# Substitutions in a nanobody against a bacterial anti-sigma factor antagonist

The target was a bacterial anti-sigma factor antagonist, a type of protein that helps regulate transcription. The site was a largely helical surface, with a hydrophobic patch bordered by basic side chains.

Target sequence: MEILKTEEHGVIILSPDGRLDSNSAPILEQEIGLIDSDDKGHHLLLDFSRVEYISSAGLRVVLKTVKERQTASKAFAVSNMQDHVREVFEISGFDSYVTIHHDTLKAIESFKV

Starting nanobody sequence: QVQLVESGGGLVQAGGSLRLSCAASGRTDDTFYMGWFRQAQGKEREFVATILTILDITYYTNSVKGRFTISRDDATNTVYLQMNSLKPEDTAIYYCAALLFGSPSLVPRPELYNYWGQGTQVTVSS

All structures and binding effects described here were computed, and none was measured. Residues are numbered sequentially along each chain, not by an antibody scheme.

On the target, L59, L63, F94 and Y97 formed the patch, and R60, K64 and K67 its border. The starting nanobody covered it with F32 from CDR1, with L52, I54, L55 and I57 from CDR2, and with F101 from CDR3, while its D56 made a salt bridge to target K67. Each trial was made from, and compared with, the best design so far, called the parent.

## Trial 1: Y59I and G102N

Together, Y59I and G102N made the modelled interaction much weaker. In the parent, binder Y59 had grazed target Y97, and binder G102 had lain just against target S92 and F94. The variant could not be placed reliably. CDR3 may have needed the small size or flexibility of glycine, but either substitution could have been responsible.

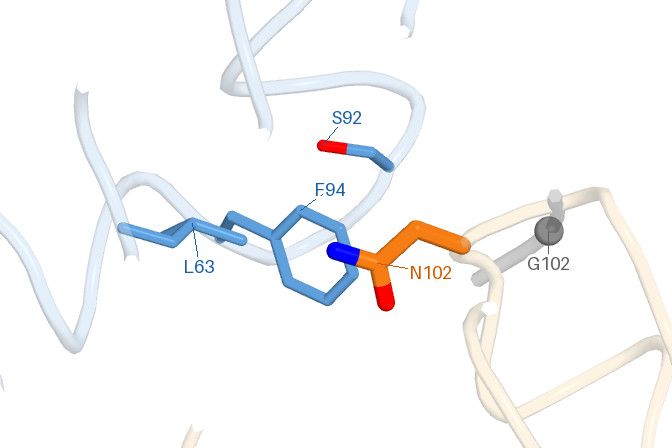
G102N overlaid on the parent's pose near target L63, S92 and F94, with the old side chain in gray, the new one in orange and target residues in blue. The close-ups each come from a single predicted structure, whose polar contacts are dashed; the text counts only contacts that most of the models share.

## Trial 2: F32L and I54L

F32L with I54L was predicted to destabilize the complex severely. Binder F32 had rested against target S56, R60 and F94, and binder I54 against target L63 and K64. No dependable binding geometry emerged with the leucines. Both substitutions preserved hydrophobicity, so shape probably mattered at one or both positions.

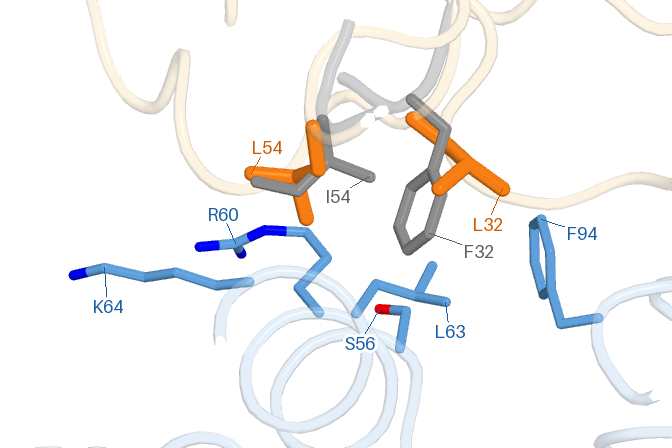
F32L and I54L beside target S56, R60, L63, K64 and F94.

## Trial 3: D29I and F32T

The modelled interaction became far weaker with D29I and F32T, and the nanobody's position became uncertain. Binder D29 had made a backbone hydrogen bond to target R60, which another residue could in principle retain. Exchanging the binder's well-packed F32 ring for a small polar threonine seemed the likelier cause, although it was not tested separately.

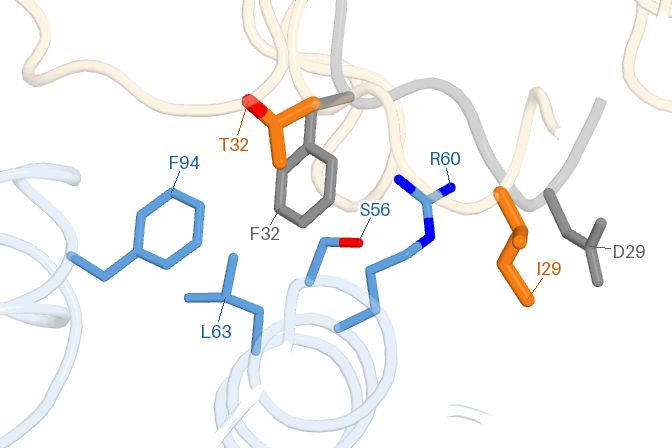
D29I and F32T with target S56, R60, L63 and F94.

## Trial 4: S103K

S103K left the predicted stability about the same, and the parent was retained. The CDR3 serine had sat against target S92, whereas the lysine only skimmed target E90, I91, S92 and G93, without forming a salt bridge to the glutamate. Elsewhere, binder L55 gained contact with target K67 and binder F101 lost contact with target L59, changes that may have offset each other.

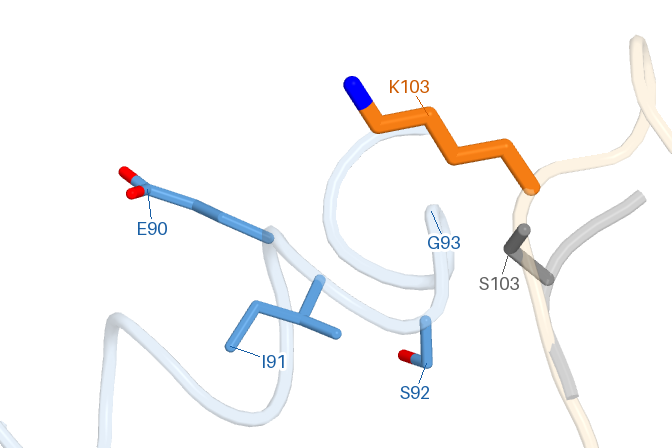
S103K near target E90, I91, S92 and G93.

## Trial 5: T31I and F32I

Combining T31I and F32I greatly weakened the modelled interaction. Binder T31 had only brushed target R60, while its neighbour F32 had been seated in the site. The variant gave no trustworthy arrangement to inspect, but a plausible reading was that a branched isoleucine could not reproduce the broad, flat face of phenylalanine.

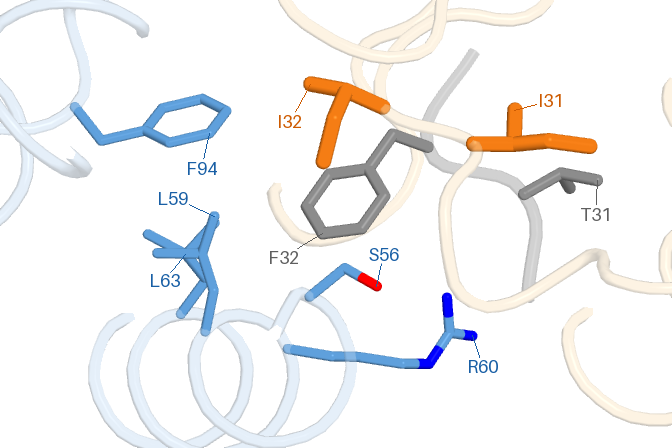
T31I and F32I alongside target S56, L59, R60, L63 and F94.

## Trial 6: T31W

With T31W, the modelled interaction was essentially unchanged, and the substitution was not kept. Tryptophan made the same glancing contact with target R60 as threonine had. This CDR1 position apparently had room for a large ring, but the added surface found little to lie against.

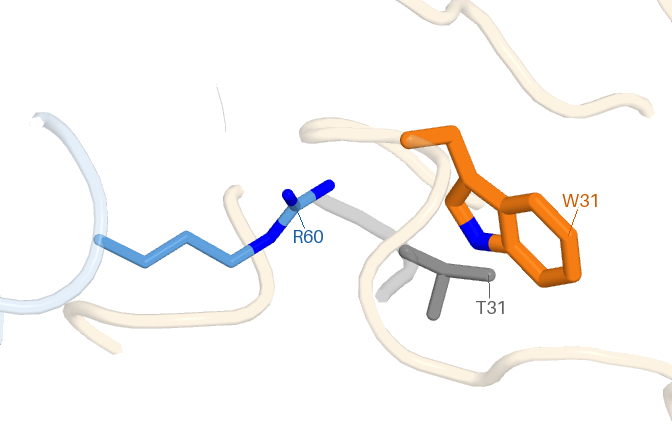
T31W next to target R60.

## Trial 7: Y33H and L52V

Y33H and L52V were predicted to destabilize the complex greatly. Both binder residues had met target F94, Y33 lightly and L52 closely, and the variant had no well-defined placement. Valine may have been too short to reach the target's ring, though the smaller, more polar histidine could also have contributed.

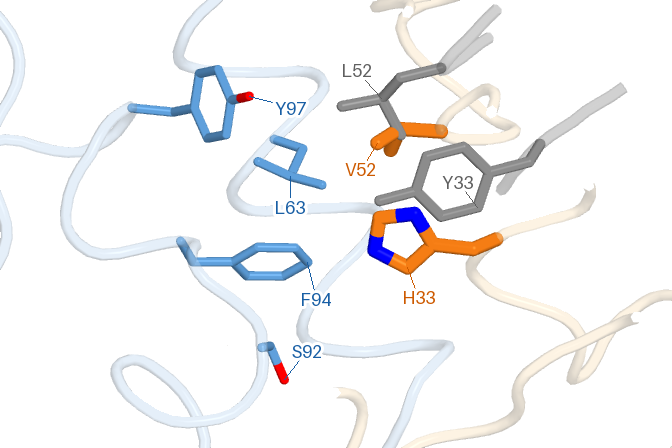
Y33H and L52V with target L63, S92, F94 and Y97.

## Trial 8: L55E and I57W

The pair L55E and I57W left the modelled interaction much weaker. Binder L55 had lain against target L63 and Y97, and binder I57 against the same tyrosine. No reliable complex was obtained. Burying a carboxylate on hydrophobic surface is costly, and tryptophan could have crowded the loop, so either substitution offered an explanation.

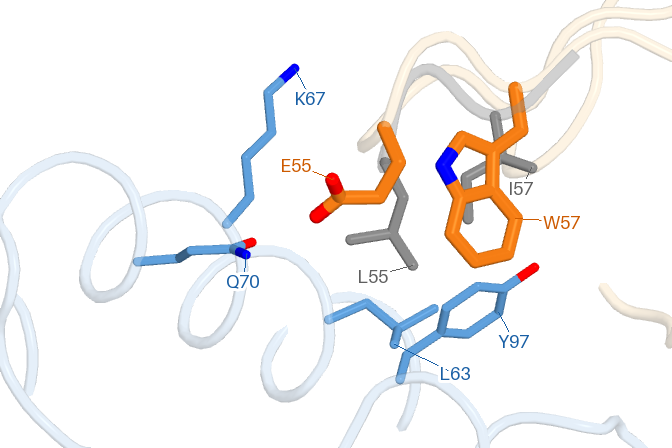
L55E and I57W near target L63, K67, Q70 and Y97.

## Trial 9: T31Y and T53D

The pair T31Y and T53D made the modelled interaction stronger, and this variant became the parent. Both binder threonines had made only marginal contact with target R60. Now Y31 formed a backbone hydrogen bond to that arginine, and D53 formed a salt bridge with it.

Binder D29 also gained a backbone hydrogen bond to target S56, and binder L52 and F101 reached target Y97 and F94, respectively, while binder S103 lost its packing against target S92. Pairing an acid with the arginine was an attractive explanation for the gain, but the two substitutions were not separated.

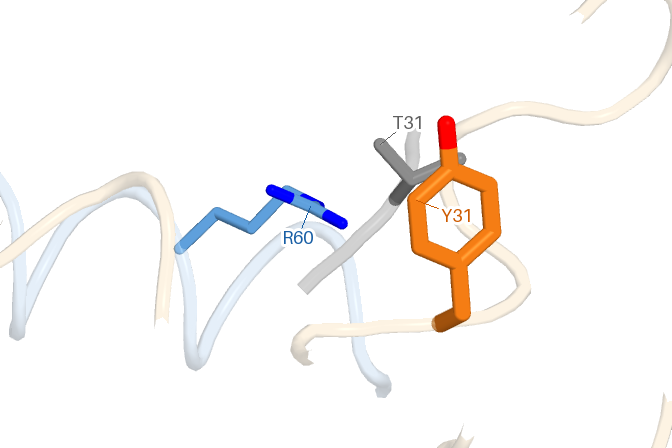
T31Y next to target R60.

## Trial 10: T28P and L52F

On the new parent, T28P with L52F was predicted to be strongly destabilizing. Binder T28 had grazed target R60, and binder L52 had fitted against target F94 and Y97. The variant could not be positioned with confidence. Phenylalanine may have been too bulky for the leucine's space, or proline may have distorted CDR1.

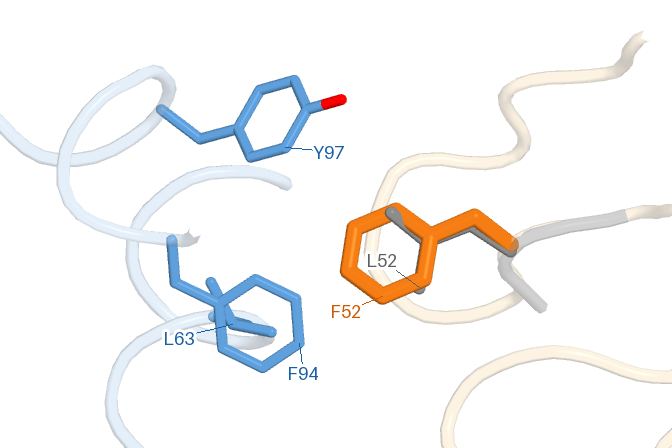
L52F overlaid on the parent's pose, with target L63, F94 and Y97.

## Trial 11: F32Y and D53N

The modelled interaction got much weaker with F32Y and D53N, leaving no convincing pose. In this parent, binder F32 had nestled among target S56, L59, R60, L63 and F94, and binder D53 had paired with target R60. Tyrosine added a hydroxyl in mostly nonpolar surroundings, and asparagine removed the charge needed for the salt bridge. Either could have been costly.

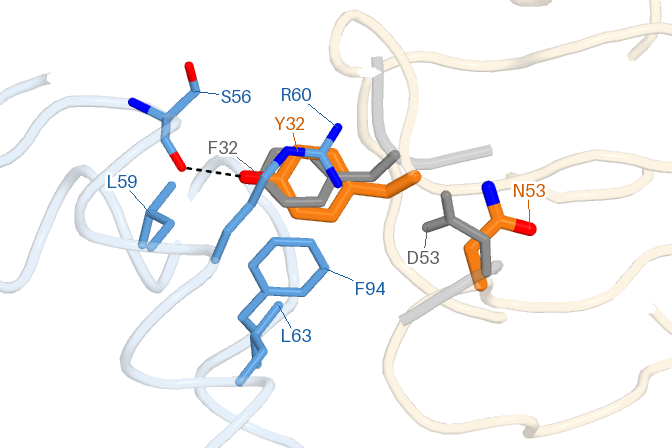
F32Y and D53N among target S56, L59, R60, L63 and F94.

## Trial 12: F32I and L106N

A large destabilization was predicted for F32I with L106N. Binder I32 still met target S56, R60 and F94, but no longer reached L59 and L63. Binder position 106 had no persistent target contact before or after.

The interface also shifted. Binder R27 and D30 gained hydrogen bonds to target S22 and S56, respectively, while binder D29 lost its bond to S56. Binder L52 came away from target Y97, binder F101 left target F94, and framework R72 approached the like-charged target R60. The pattern suggested that isoleucine underfilled the site, although an indirect effect of L106N remained possible.

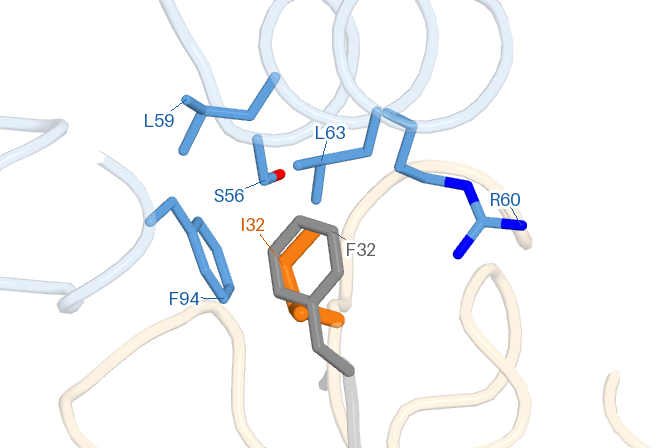
F32I with target S56, L59, R60, L63 and F94.

## Trial 13: F32V and F101W

F32V and F101W sharply weakened the modelled interaction. Both binder phenylalanines had contacted target L59 and F94, with F101 also covering target S92. The variant's binding mode was unresolved. Enlarging one side chain evidently did not make up for shrinking the other, and the tryptophan may have brought crowding of its own.

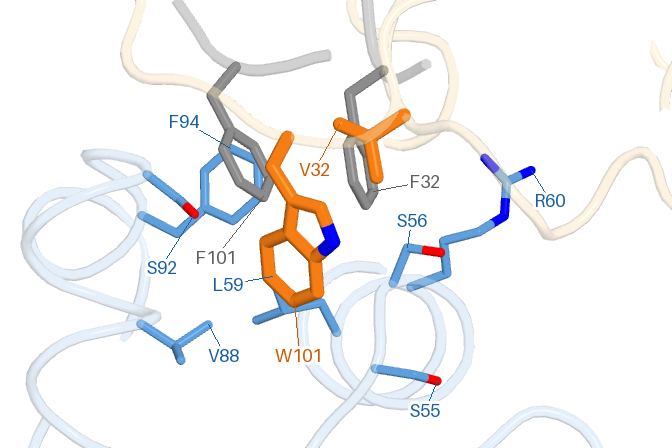
F32V and F101W near target S55, S56, L59, R60, V88, S92 and F94.

## Trial 14: F32Y and L112A

F32Y, this time with L112A, was predicted to destabilize the complex heavily, and no secure placement was found. Unlike F32, binder L112 had made no lasting contact with the target. Since the binder's D53 was retained here, suspicion fell more firmly on the tyrosine hydroxyl, though L112A could have altered the shape of CDR3.

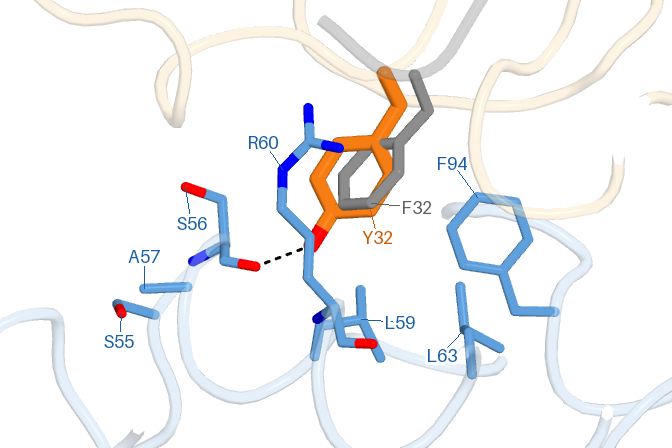
F32Y among target S55, S56, A57, L59, R60, L63 and F94.

## Trial 15: D29G and Y59S

D29G and Y59S made little difference to the modelled interaction and were not carried forward. Binder G29 kept the backbone hydrogen bond to target S56, which thus did not require the aspartate side chain. Binder Y59 had hydrogen-bonded to target Y97 in this parent, whereas serine made no consistent contact, so that bond appeared dispensable in this combination.

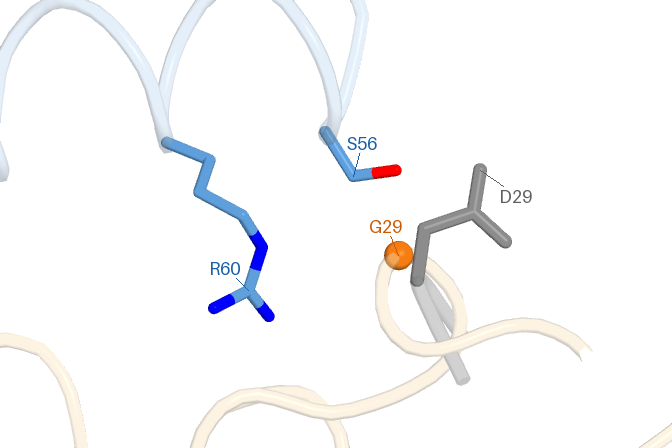
D29G beside target S56 and R60.

## Trial 16: Y33W

Y33W was predicted to stabilize the complex greatly, and it joined T31Y and T53D in the parent. The binder's tyrosine had brushed target F94, and the tryptophan touched target Y97 just as lightly, so direct contact did not explain the size of the gain.

Nearby, binder I54 gained a backbone hydrogen bond to target K67 and binder L55 settled against the same lysine, while binder D29 lost its bond to target S56. The larger ring may have acted indirectly, by supporting CDR2 in a favorable position.

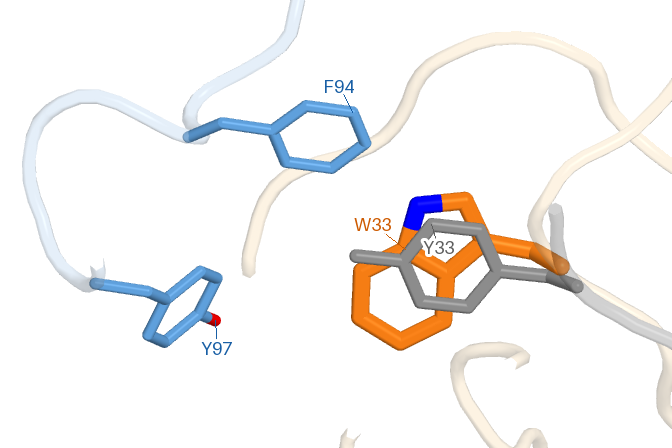
Y33W with target F94 and Y97.

## Trial 17: I54T

I54T alone made the modelled interaction far weaker. The binder's isoleucine had lain against target R60, L63 and K64 and made the backbone hydrogen bond to K67. Threonine kept only the contacts with L63 and K64. Both side chains are beta-branched, so the loss pointed to isoleucine's greater length and hydrophobicity, which suit a leucine flanked by the aliphatic stems of basic residues.

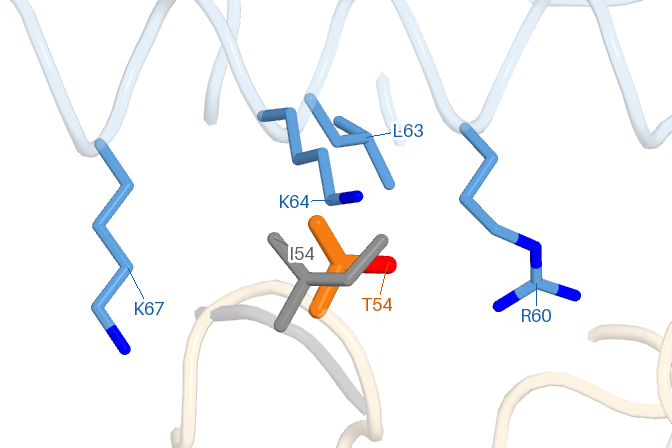
I54T beside target R60, L63, K64 and K67.

## Trial 18: L52I and I54K

L52I with I54K was predicted to destabilize the complex severely, and the nanobody had no dependable orientation. Binder L52 had covered target F94 and Y97, and moving its branch point may have spoiled that fit. Lysine at binder position 54 would also have brought positive charge close to target R60, K64 and K67, making repulsion a plausible contributor.

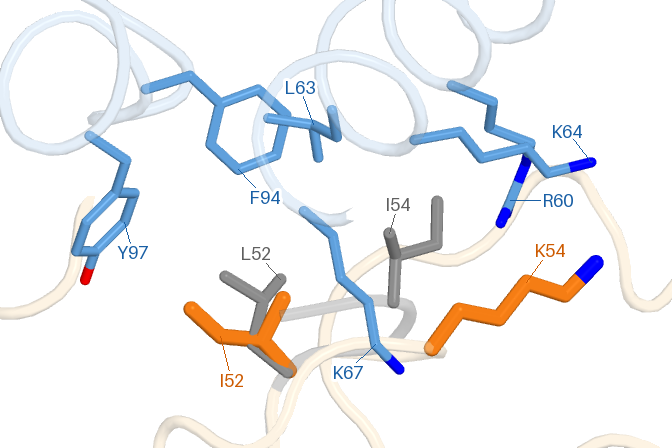
L52I and I54K overlaid on the parent's pose, with target R60, L63, K64, K67, F94 and Y97.

## Trial 19: F101E

With F101E, the modelled interaction became much weaker. The CDR3 ring had rested on target L59, I91 and S92, and the glutamate variant could not be placed reliably. Despite the site's basic border, this part was uncharged and largely hydrophobic, so the substitution probably sacrificed packing without finding a partner for its charge.

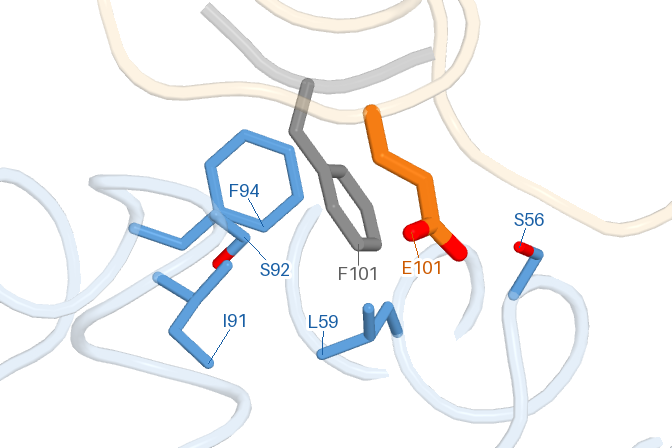
F101E overlaid on the parent's pose, with target S56, L59, I91, S92 and F94.

## The design with T31Y, Y33W and T53D

The best design came from trial 16 and carried T31Y, Y33W and T53D. Its modelled interaction was far stronger than that of the starting nanobody, and its interface was predicted with confidence.

Final nanobody sequence: QVQLVESGGGLVQAGGSLRLSCAASGRTDDYFWMGWFRQAQGKEREFVATILDILDITYYTNSVKGRFTISRDDATNTVYLQMNSLKPEDTAIYYCAALLFGSPSLVPRPELYNYWGQGTQVTVSS

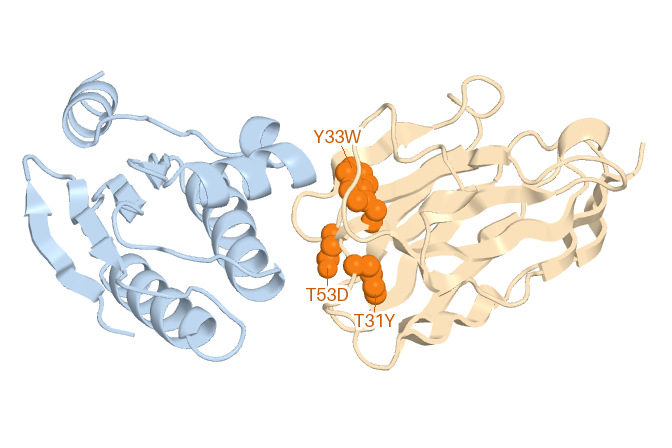
The whole final complex, with the target in pale blue, the binder in pale orange and the side chains of T31Y, Y33W and T53D as orange spheres.

## What this target wants from a binder

The predictions favored a closely fitted hydrophobic core. Binder F32 lay against target L59, L63 and F94, and binder F101 against target L59, I91 and S92. The binder's L52, I54, L55 and I57 supplied aliphatic surface across target L63, V66, F94 and Y97. Tryptophan was preferred to tyrosine at binder position 33, despite little direct contact.

Around that core, the favored design met the basic border with acids, pairing binder D53 with target R60 and binder D56 with target K67. Binder T28, D29 and Y31 added backbone hydrogen bonds to R60. Binder positions 29, 31, 59 and 103 tolerated at least some variation.

The predictions argued most directly against a smaller polar residue at binder position 54 and an acid at 101. Every variant that replaced binder F32 or L52 also fared much worse, even with similar side chains, though each carried a second substitution. Overall, they favored preserving the shapes of the core side chains and placing negative charge only where a basic target residue could meet it.